Tuning a nanobody against a YCII-related domain protein

The starting design is a 125-residue nanobody that meets its target, a YCII-related domain-containing protein, with its CDR2 and CDR3 loops and part of its framework.

Target sequence: MDARQQLYLAVFVGSKDSAPMKAWLALSEDERRARERDGMAAWHAWVDRHREAIVELGGPLGKTKRIDTRGVADTANALGAFTIVRAASHDAAAALFEGHPHFTLFPGEAVEVMPILPVPGM

Starting nanobody: QLQLQESGPGLVKPSETLSLTCTVSGGSVNDERYAWGWIRQPPGKGLEWIGHIDHSGDRLYNPSLENRVTISVDTSKNQFSLKLSSVTAADTAVYYCARYFGRPDDSFFPFIYYRGQGTLVTVSS

Co-folded model of the target and the binder:
Amino acid sequence: MDARQQLYLAVFVGSKDSAPMKAWLALSEDERRARERDGMAAWHAWVDRHREAIVELGGPLGKTKRIDTRGVADTANALGAFTIVRAASHDAAAALFEGHPHFTLFPGEAVEVMPILPVPGM
Amino acid sequence: QLQLQESGPGLVKPSETLSLTCTVSGGSVNDERYAWGWIRQPPGKGLEWIGHIDHSGDRLYNPSLENRVTISVDTSKNQFSLKLSSVTAADTAVYYCARYFGRPDDSFFPFIYYRGQGTLVTVSS
Repeated sequence: MDARQQLYLAVFVGSKDSAPMKAWLALSEDERRARERDGMAAWHAWVDRHREAIVELGGPLGKTKRIDTRGVADTANALGAFTIVRAASHDAAAALFEGHPHFTLFPGEAVEVMPILPVPGM
Repeated sequence: QLQLQESGPGLVKPSETLSLTCTVSGGSVNDERYAWGWIRQPPGKGLEWIGHIDHSGDRLYNPSLENRVTISVDTSKNQFSLKLSSVTAADTAVYYCARYFGRPDDSFFPFIYYRGQGTLVTVSS
């Protein structure tokens, strides 16, 4: 096992107001159910195919609290779910998510992948 | 420390009903965050999602199987189950129970969270 492989955070991005979501809501109920069934199957296949790279499968993200100098407030963002992967490079990490059902079958917008950088002095 | 344990007969005769139970420990089948379901892998083939059921009893099944599949929950035993009717040799597979995030109505971010070790079911005379 190469100890030099880097960890990457992948964030599944989407929102209720996105173009993919609008197109999704325009589908018939039968068309949406078919997309859901195909999407579930494709997502299972994706996880199985990349099992060795997935460090933390992650999960959907719930409601957002924002904390700043004004205190705590409810807010929203476009962050829907996350996964943590290992890869030899940023390009290799991104390639794992090409064609992902999040945006090809489900009405997600994108997957954004960024390295998890080491904390200085660690 | 979630554990999912499949149980049931390893051999089923053609035309009969395959019946499996998953016992959940380290979590609750009533947890509204999750849905509970089944996946199978026929010999030499990829994983096939069978279906799942959430805390409210809403079910979603693979269209290729849906007329033969029933998934149920027994909250008193913290278990959920699979019945697949009218089996043939094509239904021979390793069967896994699994925990999913439920299908949120507004987000549609389905996500596999965890699956059990699997149990082989052979359909043979």

Residues are numbered sequentially along each chain, not by an antibody scheme. The framework and CDR2 lie against the target's helical residues R37, M40, H44 and D48, while CDR3 spreads from that helix to the target's K16, L57, P60 and F106. All structures and binding effects here are computed predictions, not measurements.

What does F108L do in CDR3, where the phenylalanine rests on the target's M21 and P107? It is predicted to be neutral, so the starting design remains the running best. The leucine keeps M21 and trades P107 for the target's S15 and K16, apparently an even exchange.

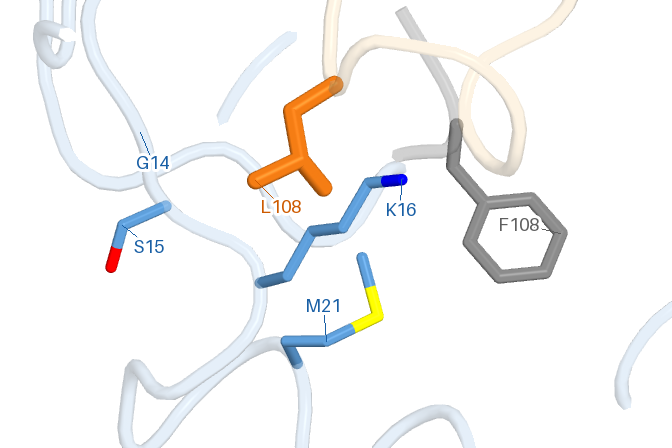
F108L near target G14, S15, K16 and M21, with the old binder laid onto the new pose, the old side chain gray, the new one orange and target residues blue. Only one of the repeated predictions is pictured each time, with dashes for its possible hydrogen bonds; the discussion ignores those that don't recur across predictions.

How does L60F fare, replacing a CDR2 leucine that lies against the target's R37? Predicted affinity is lower. The variant cannot be placed reliably, so it is only a guess that a rigid ring fits poorly against this charged stretch of helix.

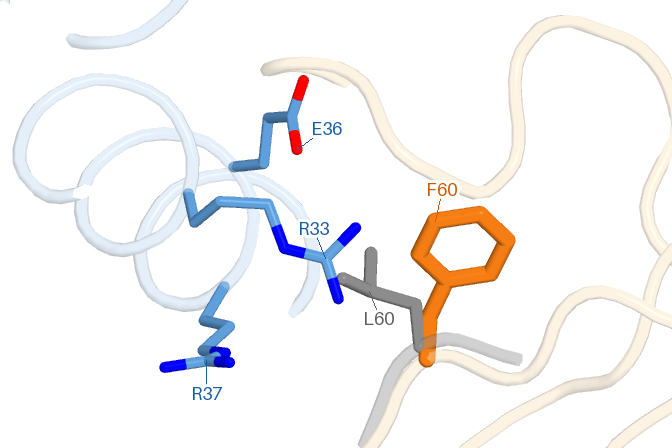
L60F laid onto the earlier pose, beside target R33, E36 and R37.

And L60V, which puts a smaller side chain at that same contact with R37? This too is predicted to bind worse, and its pose is uncertain. With both a larger and a smaller hydrophobic residue falling short, size alone seems not to be the issue.

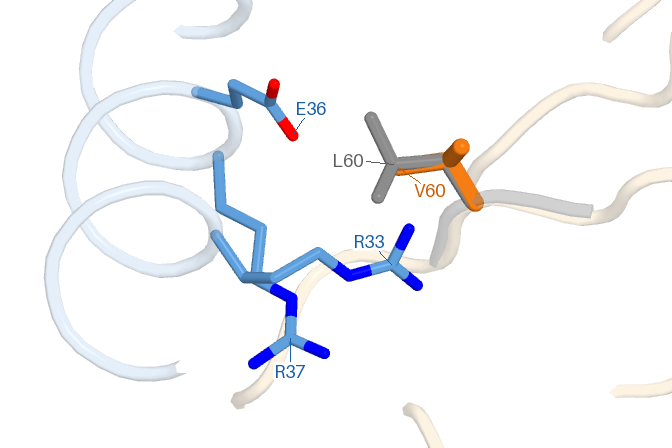
L60V laid onto the earlier pose, beside target R33, E36 and R37.

What happens with Y61F, at a CDR2 tyrosine that only grazes the target's R37? Computed binding stays about level, and the mutation is not kept. The phenylalanine is just as peripheral, which suggests that the hydroxyl contributes little.

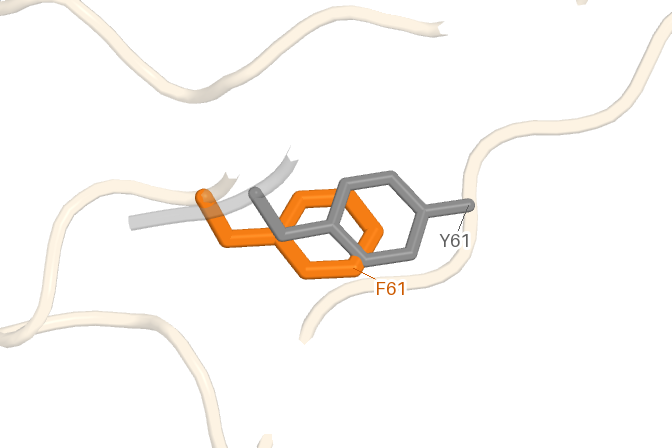
Y61F, with no target residue close enough to draw.

What about Y100W in CDR3, where the tyrosine sits on the target's M40 and H44 and hydrogen bonds to the histidine? The variant is predicted to bind more weakly. No dependable pose emerges, but tryptophan is bulkier and lacks the hydroxyl, so it may be unable to pack and hydrogen bond in the same way.

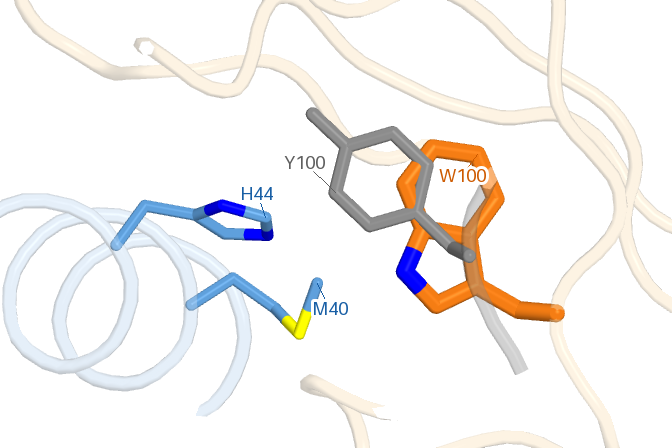
Y100W beside target M40 and H44.

How does the CDR3 pair D106R/I112F play out, given that the aspartate touches the target's K16 and the isoleucine its L57? Predicted affinity is higher, and this becomes the running best. R106 hydrogen bonds to the backbone of target L61, while F112 settles among the target's F12, W43, L57, G58, G59, P60 and A81. Elsewhere, binder R59 gains a backbone hydrogen bond to target R33, and binder R103 loses its salt bridge to target E36. An aromatic ring filling a largely nonpolar pocket is an appealing explanation, but the mutations arrive together and neither can take sole credit.

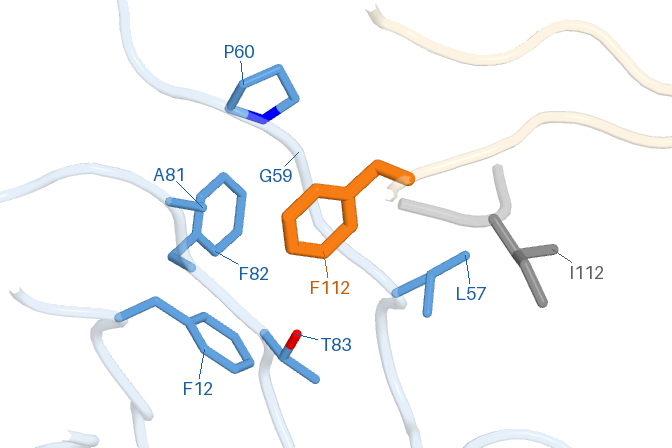
I112F among target F12, L57, G59, P60, A81, F82 and T83.

With that pair carried forward, what does L60E do to a position that now touches the target's E36 as well as R37? Computed binding goes down sharply. The variant's placement is unresolved, though repulsion between the new glutamate and E36 is a plausible cause.

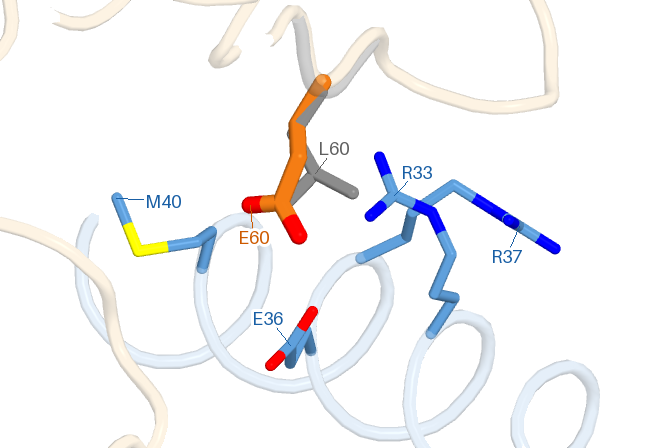
L60E laid onto the earlier pose, near target R33, E36, R37 and M40.

What comes of H52P/Y100L, which replaces two residues resting on the target's M40, the tyrosine also bonding to H44? The pair is predicted to bind far worse, with no trustworthy pose to inspect. Proline could distort the backbone at CDR2, and leucine cannot supply the tyrosine's hydrogen bond. Either or both may be responsible.

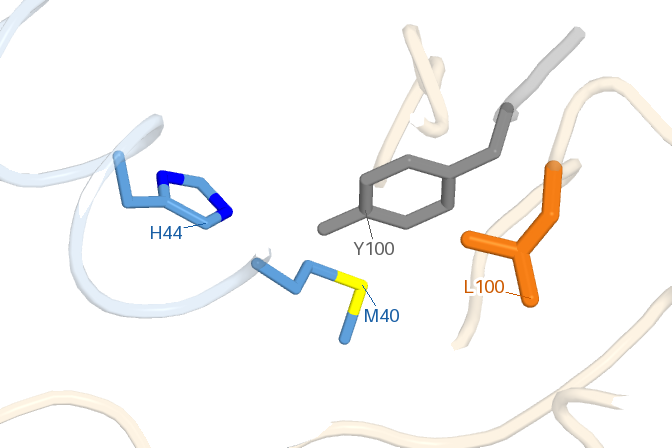
Y100L beside target M40 and H44.

How does the charge reversal R59D affect a CDR2 residue that makes a backbone hydrogen bond to the target's R33? It is predicted to be neutral, and the running best stands. Aspartate makes the same bond, probably because a backbone interaction asks little of the side chain. Elsewhere, binder E66 gains a salt bridge to target R37, while binder F108 leaves target M21.

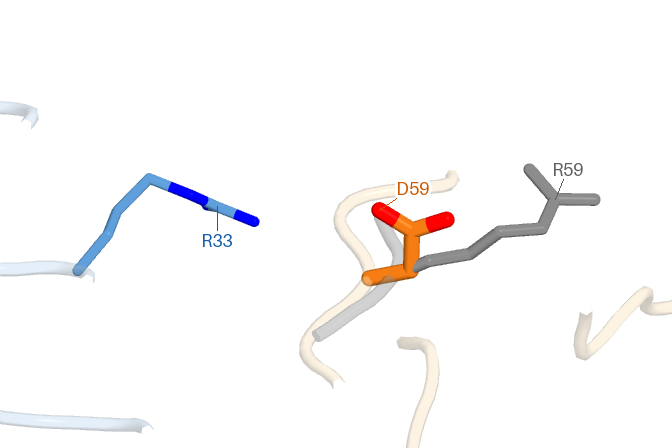
R59D beside target R33.

What does F109K do in CDR3, where the phenylalanine lies over the target's G80? It is predicted to be deleterious. The lysine's contacts cannot be read with confidence, but a flexible, charged chain is probably a poor substitute for a flat ring on the surface that a glycine leaves open.

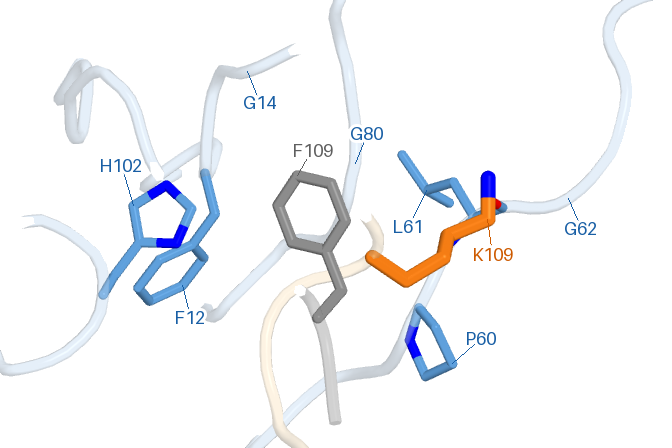
F109K near target F12, G14, P60, L61, G62, G80 and H102.

How about L60W, putting tryptophan where leucine meets the target's E36 and R37? Predicted affinity is much lower, and the binding mode is unclear. As with phenylalanine, aromatic bulk seems ill suited to this spot.

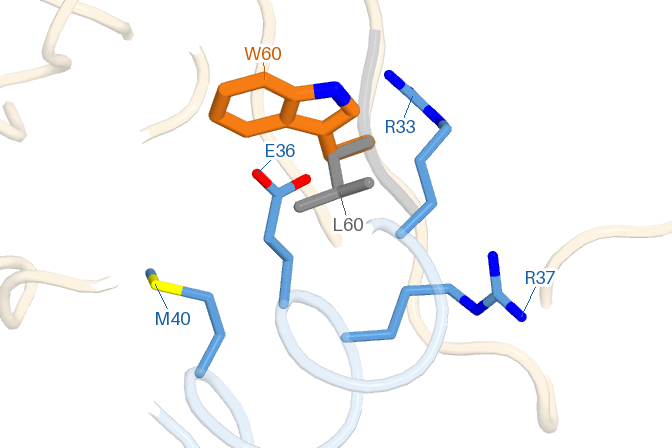
L60W laid onto the earlier pose, near target R33, E36, R37 and M40.

What follows from Y113P, at a CDR3 tyrosine that leans on the target's H44? The variant is predicted to bind more tightly and becomes the running best. The proline itself hardly reaches H44. However, binder R103 now forms salt bridges with the target's E29 and E36, and binder W49 picks up target A41, although binder F111 loses target M40. Proline restricts the backbone, so the benefit may come indirectly, through the shape of the loop.

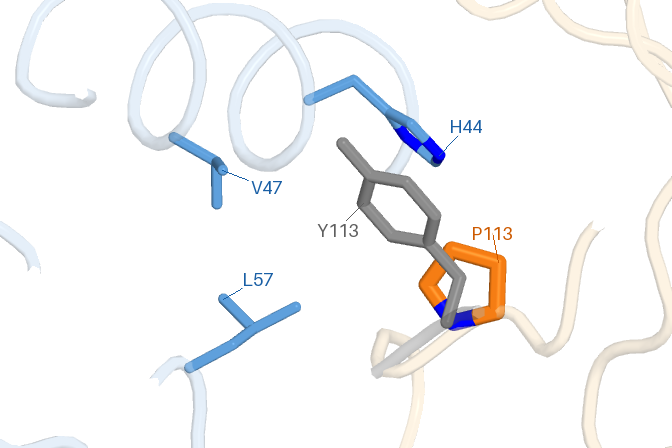
Y113P near target H44, V47 and L57.

What is the effect of H52E/P110G, when both original residues touch the target's M40 and the proline also meets its F106? Computed binding goes down steeply. E52 only brushes M40, and G110 makes just a glancing contact with target W43. Lost packing, a floppier CDR3 and a charge next to a nonpolar patch could all contribute, and this step cannot separate them.

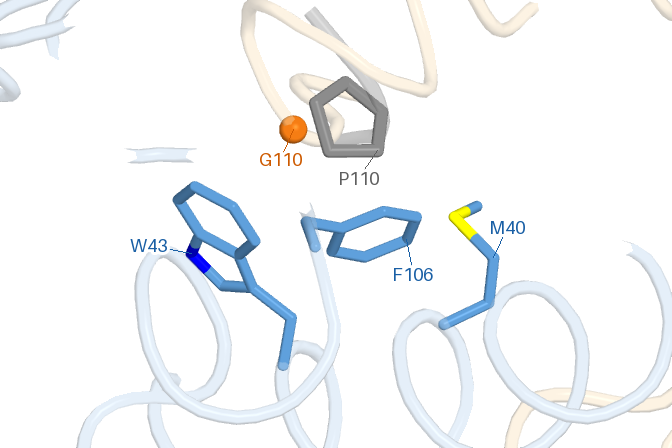
P110G near target M40, W43 and F106.

What does L60R do, now that the leucine lies against the target's R33 and E36? It is predicted to bind far better and takes over as the running best. The arginine forms salt bridges with the target's E29 and E36 and also packs against E36. The pose shifts, bringing binder L47 onto target H44 and A45, while binder W49 trades A41 and H44 for E36 and binder H52 leaves M40. A long, positive side chain appears to complement the two glutamates. That would fit the earlier results, since the hydrophobic replacements offer no such pairing and glutamate brings the opposite charge, though those were tested in earlier designs.

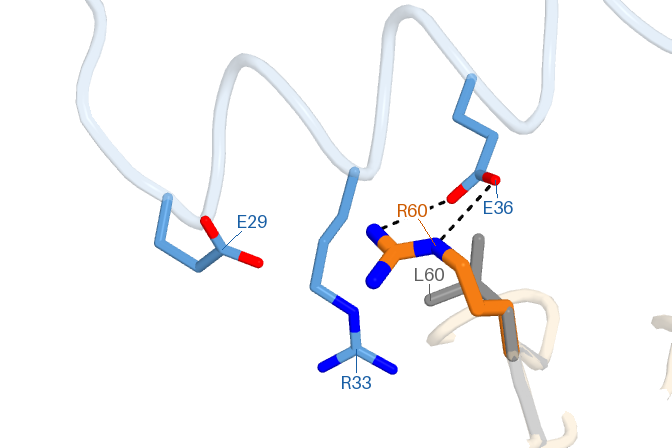
L60R near target E29, R33 and E36, with the old binder laid onto the new pose.

How does F112Y fare, adding a hydroxyl to a ring surrounded by the target's F12, W43, L57, G58, G59, A81 and F82? Predicted affinity is lower, so phenylalanine stays. The tyrosine hydrogen bonds to target T83 and the backbone of F82, but no longer packs against W43. Binder F108 also loses target G80 and A81, and binder F109 loses target W24. The new bonds may not repay the cost of burying a polar group and unsettling the loop.

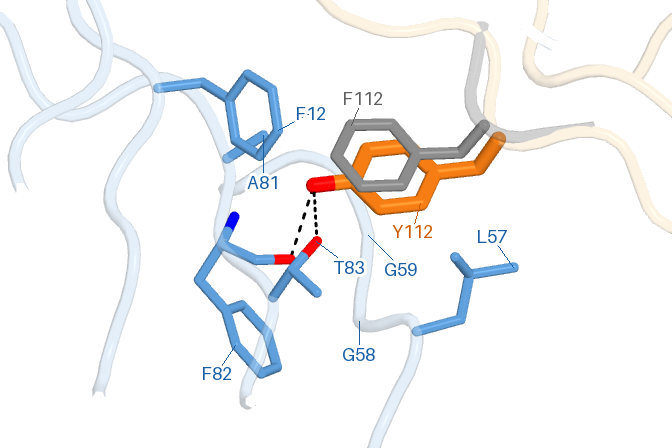
F112Y among target F12, L57, G58, G59, A81, F82 and T83.

The best design overall carries L60R/D106R/I112F/Y113P. It is predicted to bind far better than the start, and its interface is modelled with confidence.

Final nanobody: QLQLQESGPGLVKPSETLSLTCTVSGGSVNDERYAWGWIRQPPGKGLEWIGHIDHSGDRRYNPSLENRVTISVDTSKNQFSLKLSSVTAADTAVYYCARYFGRPDRSFFPFFPYRGQGTLVTVSS

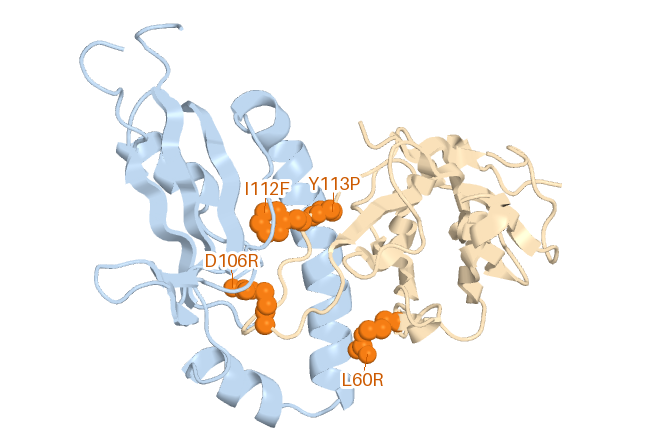
The final complex, with the target pale blue, the binder pale orange and the side chains that differ from the start as orange spheres.

The predictions favor a binder that pairs charges along the target's helix and covers the neighboring nonpolar surface with aromatic rings. The clearest single gain is arginine at binder position 60, facing the target's E29 and E36. In the final model, framework residues E66 and R115 add salt bridges to the target's R33 and D48, respectively.

In CDR3, the predictions favor tyrosine at 100 against the target's M40 and H44, phenylalanine at 109, and phenylalanine at 112 in the pocket around the target's F12, W43 and L57. Proline at 113 helps, perhaps by shaping the loop, while arginine at 106 is carried along without a test of its own. Binder positions 59, 61 and 108 tolerate the replacements tried.

The predictions argue against glutamate, valine or an aromatic ring at binder position 60, tryptophan at 100, lysine at 109, and the pairs H52P/Y100L and H52E/P110G. At 112 they prefer a plain nonpolar ring, even when a hydroxyl would add hydrogen bonds.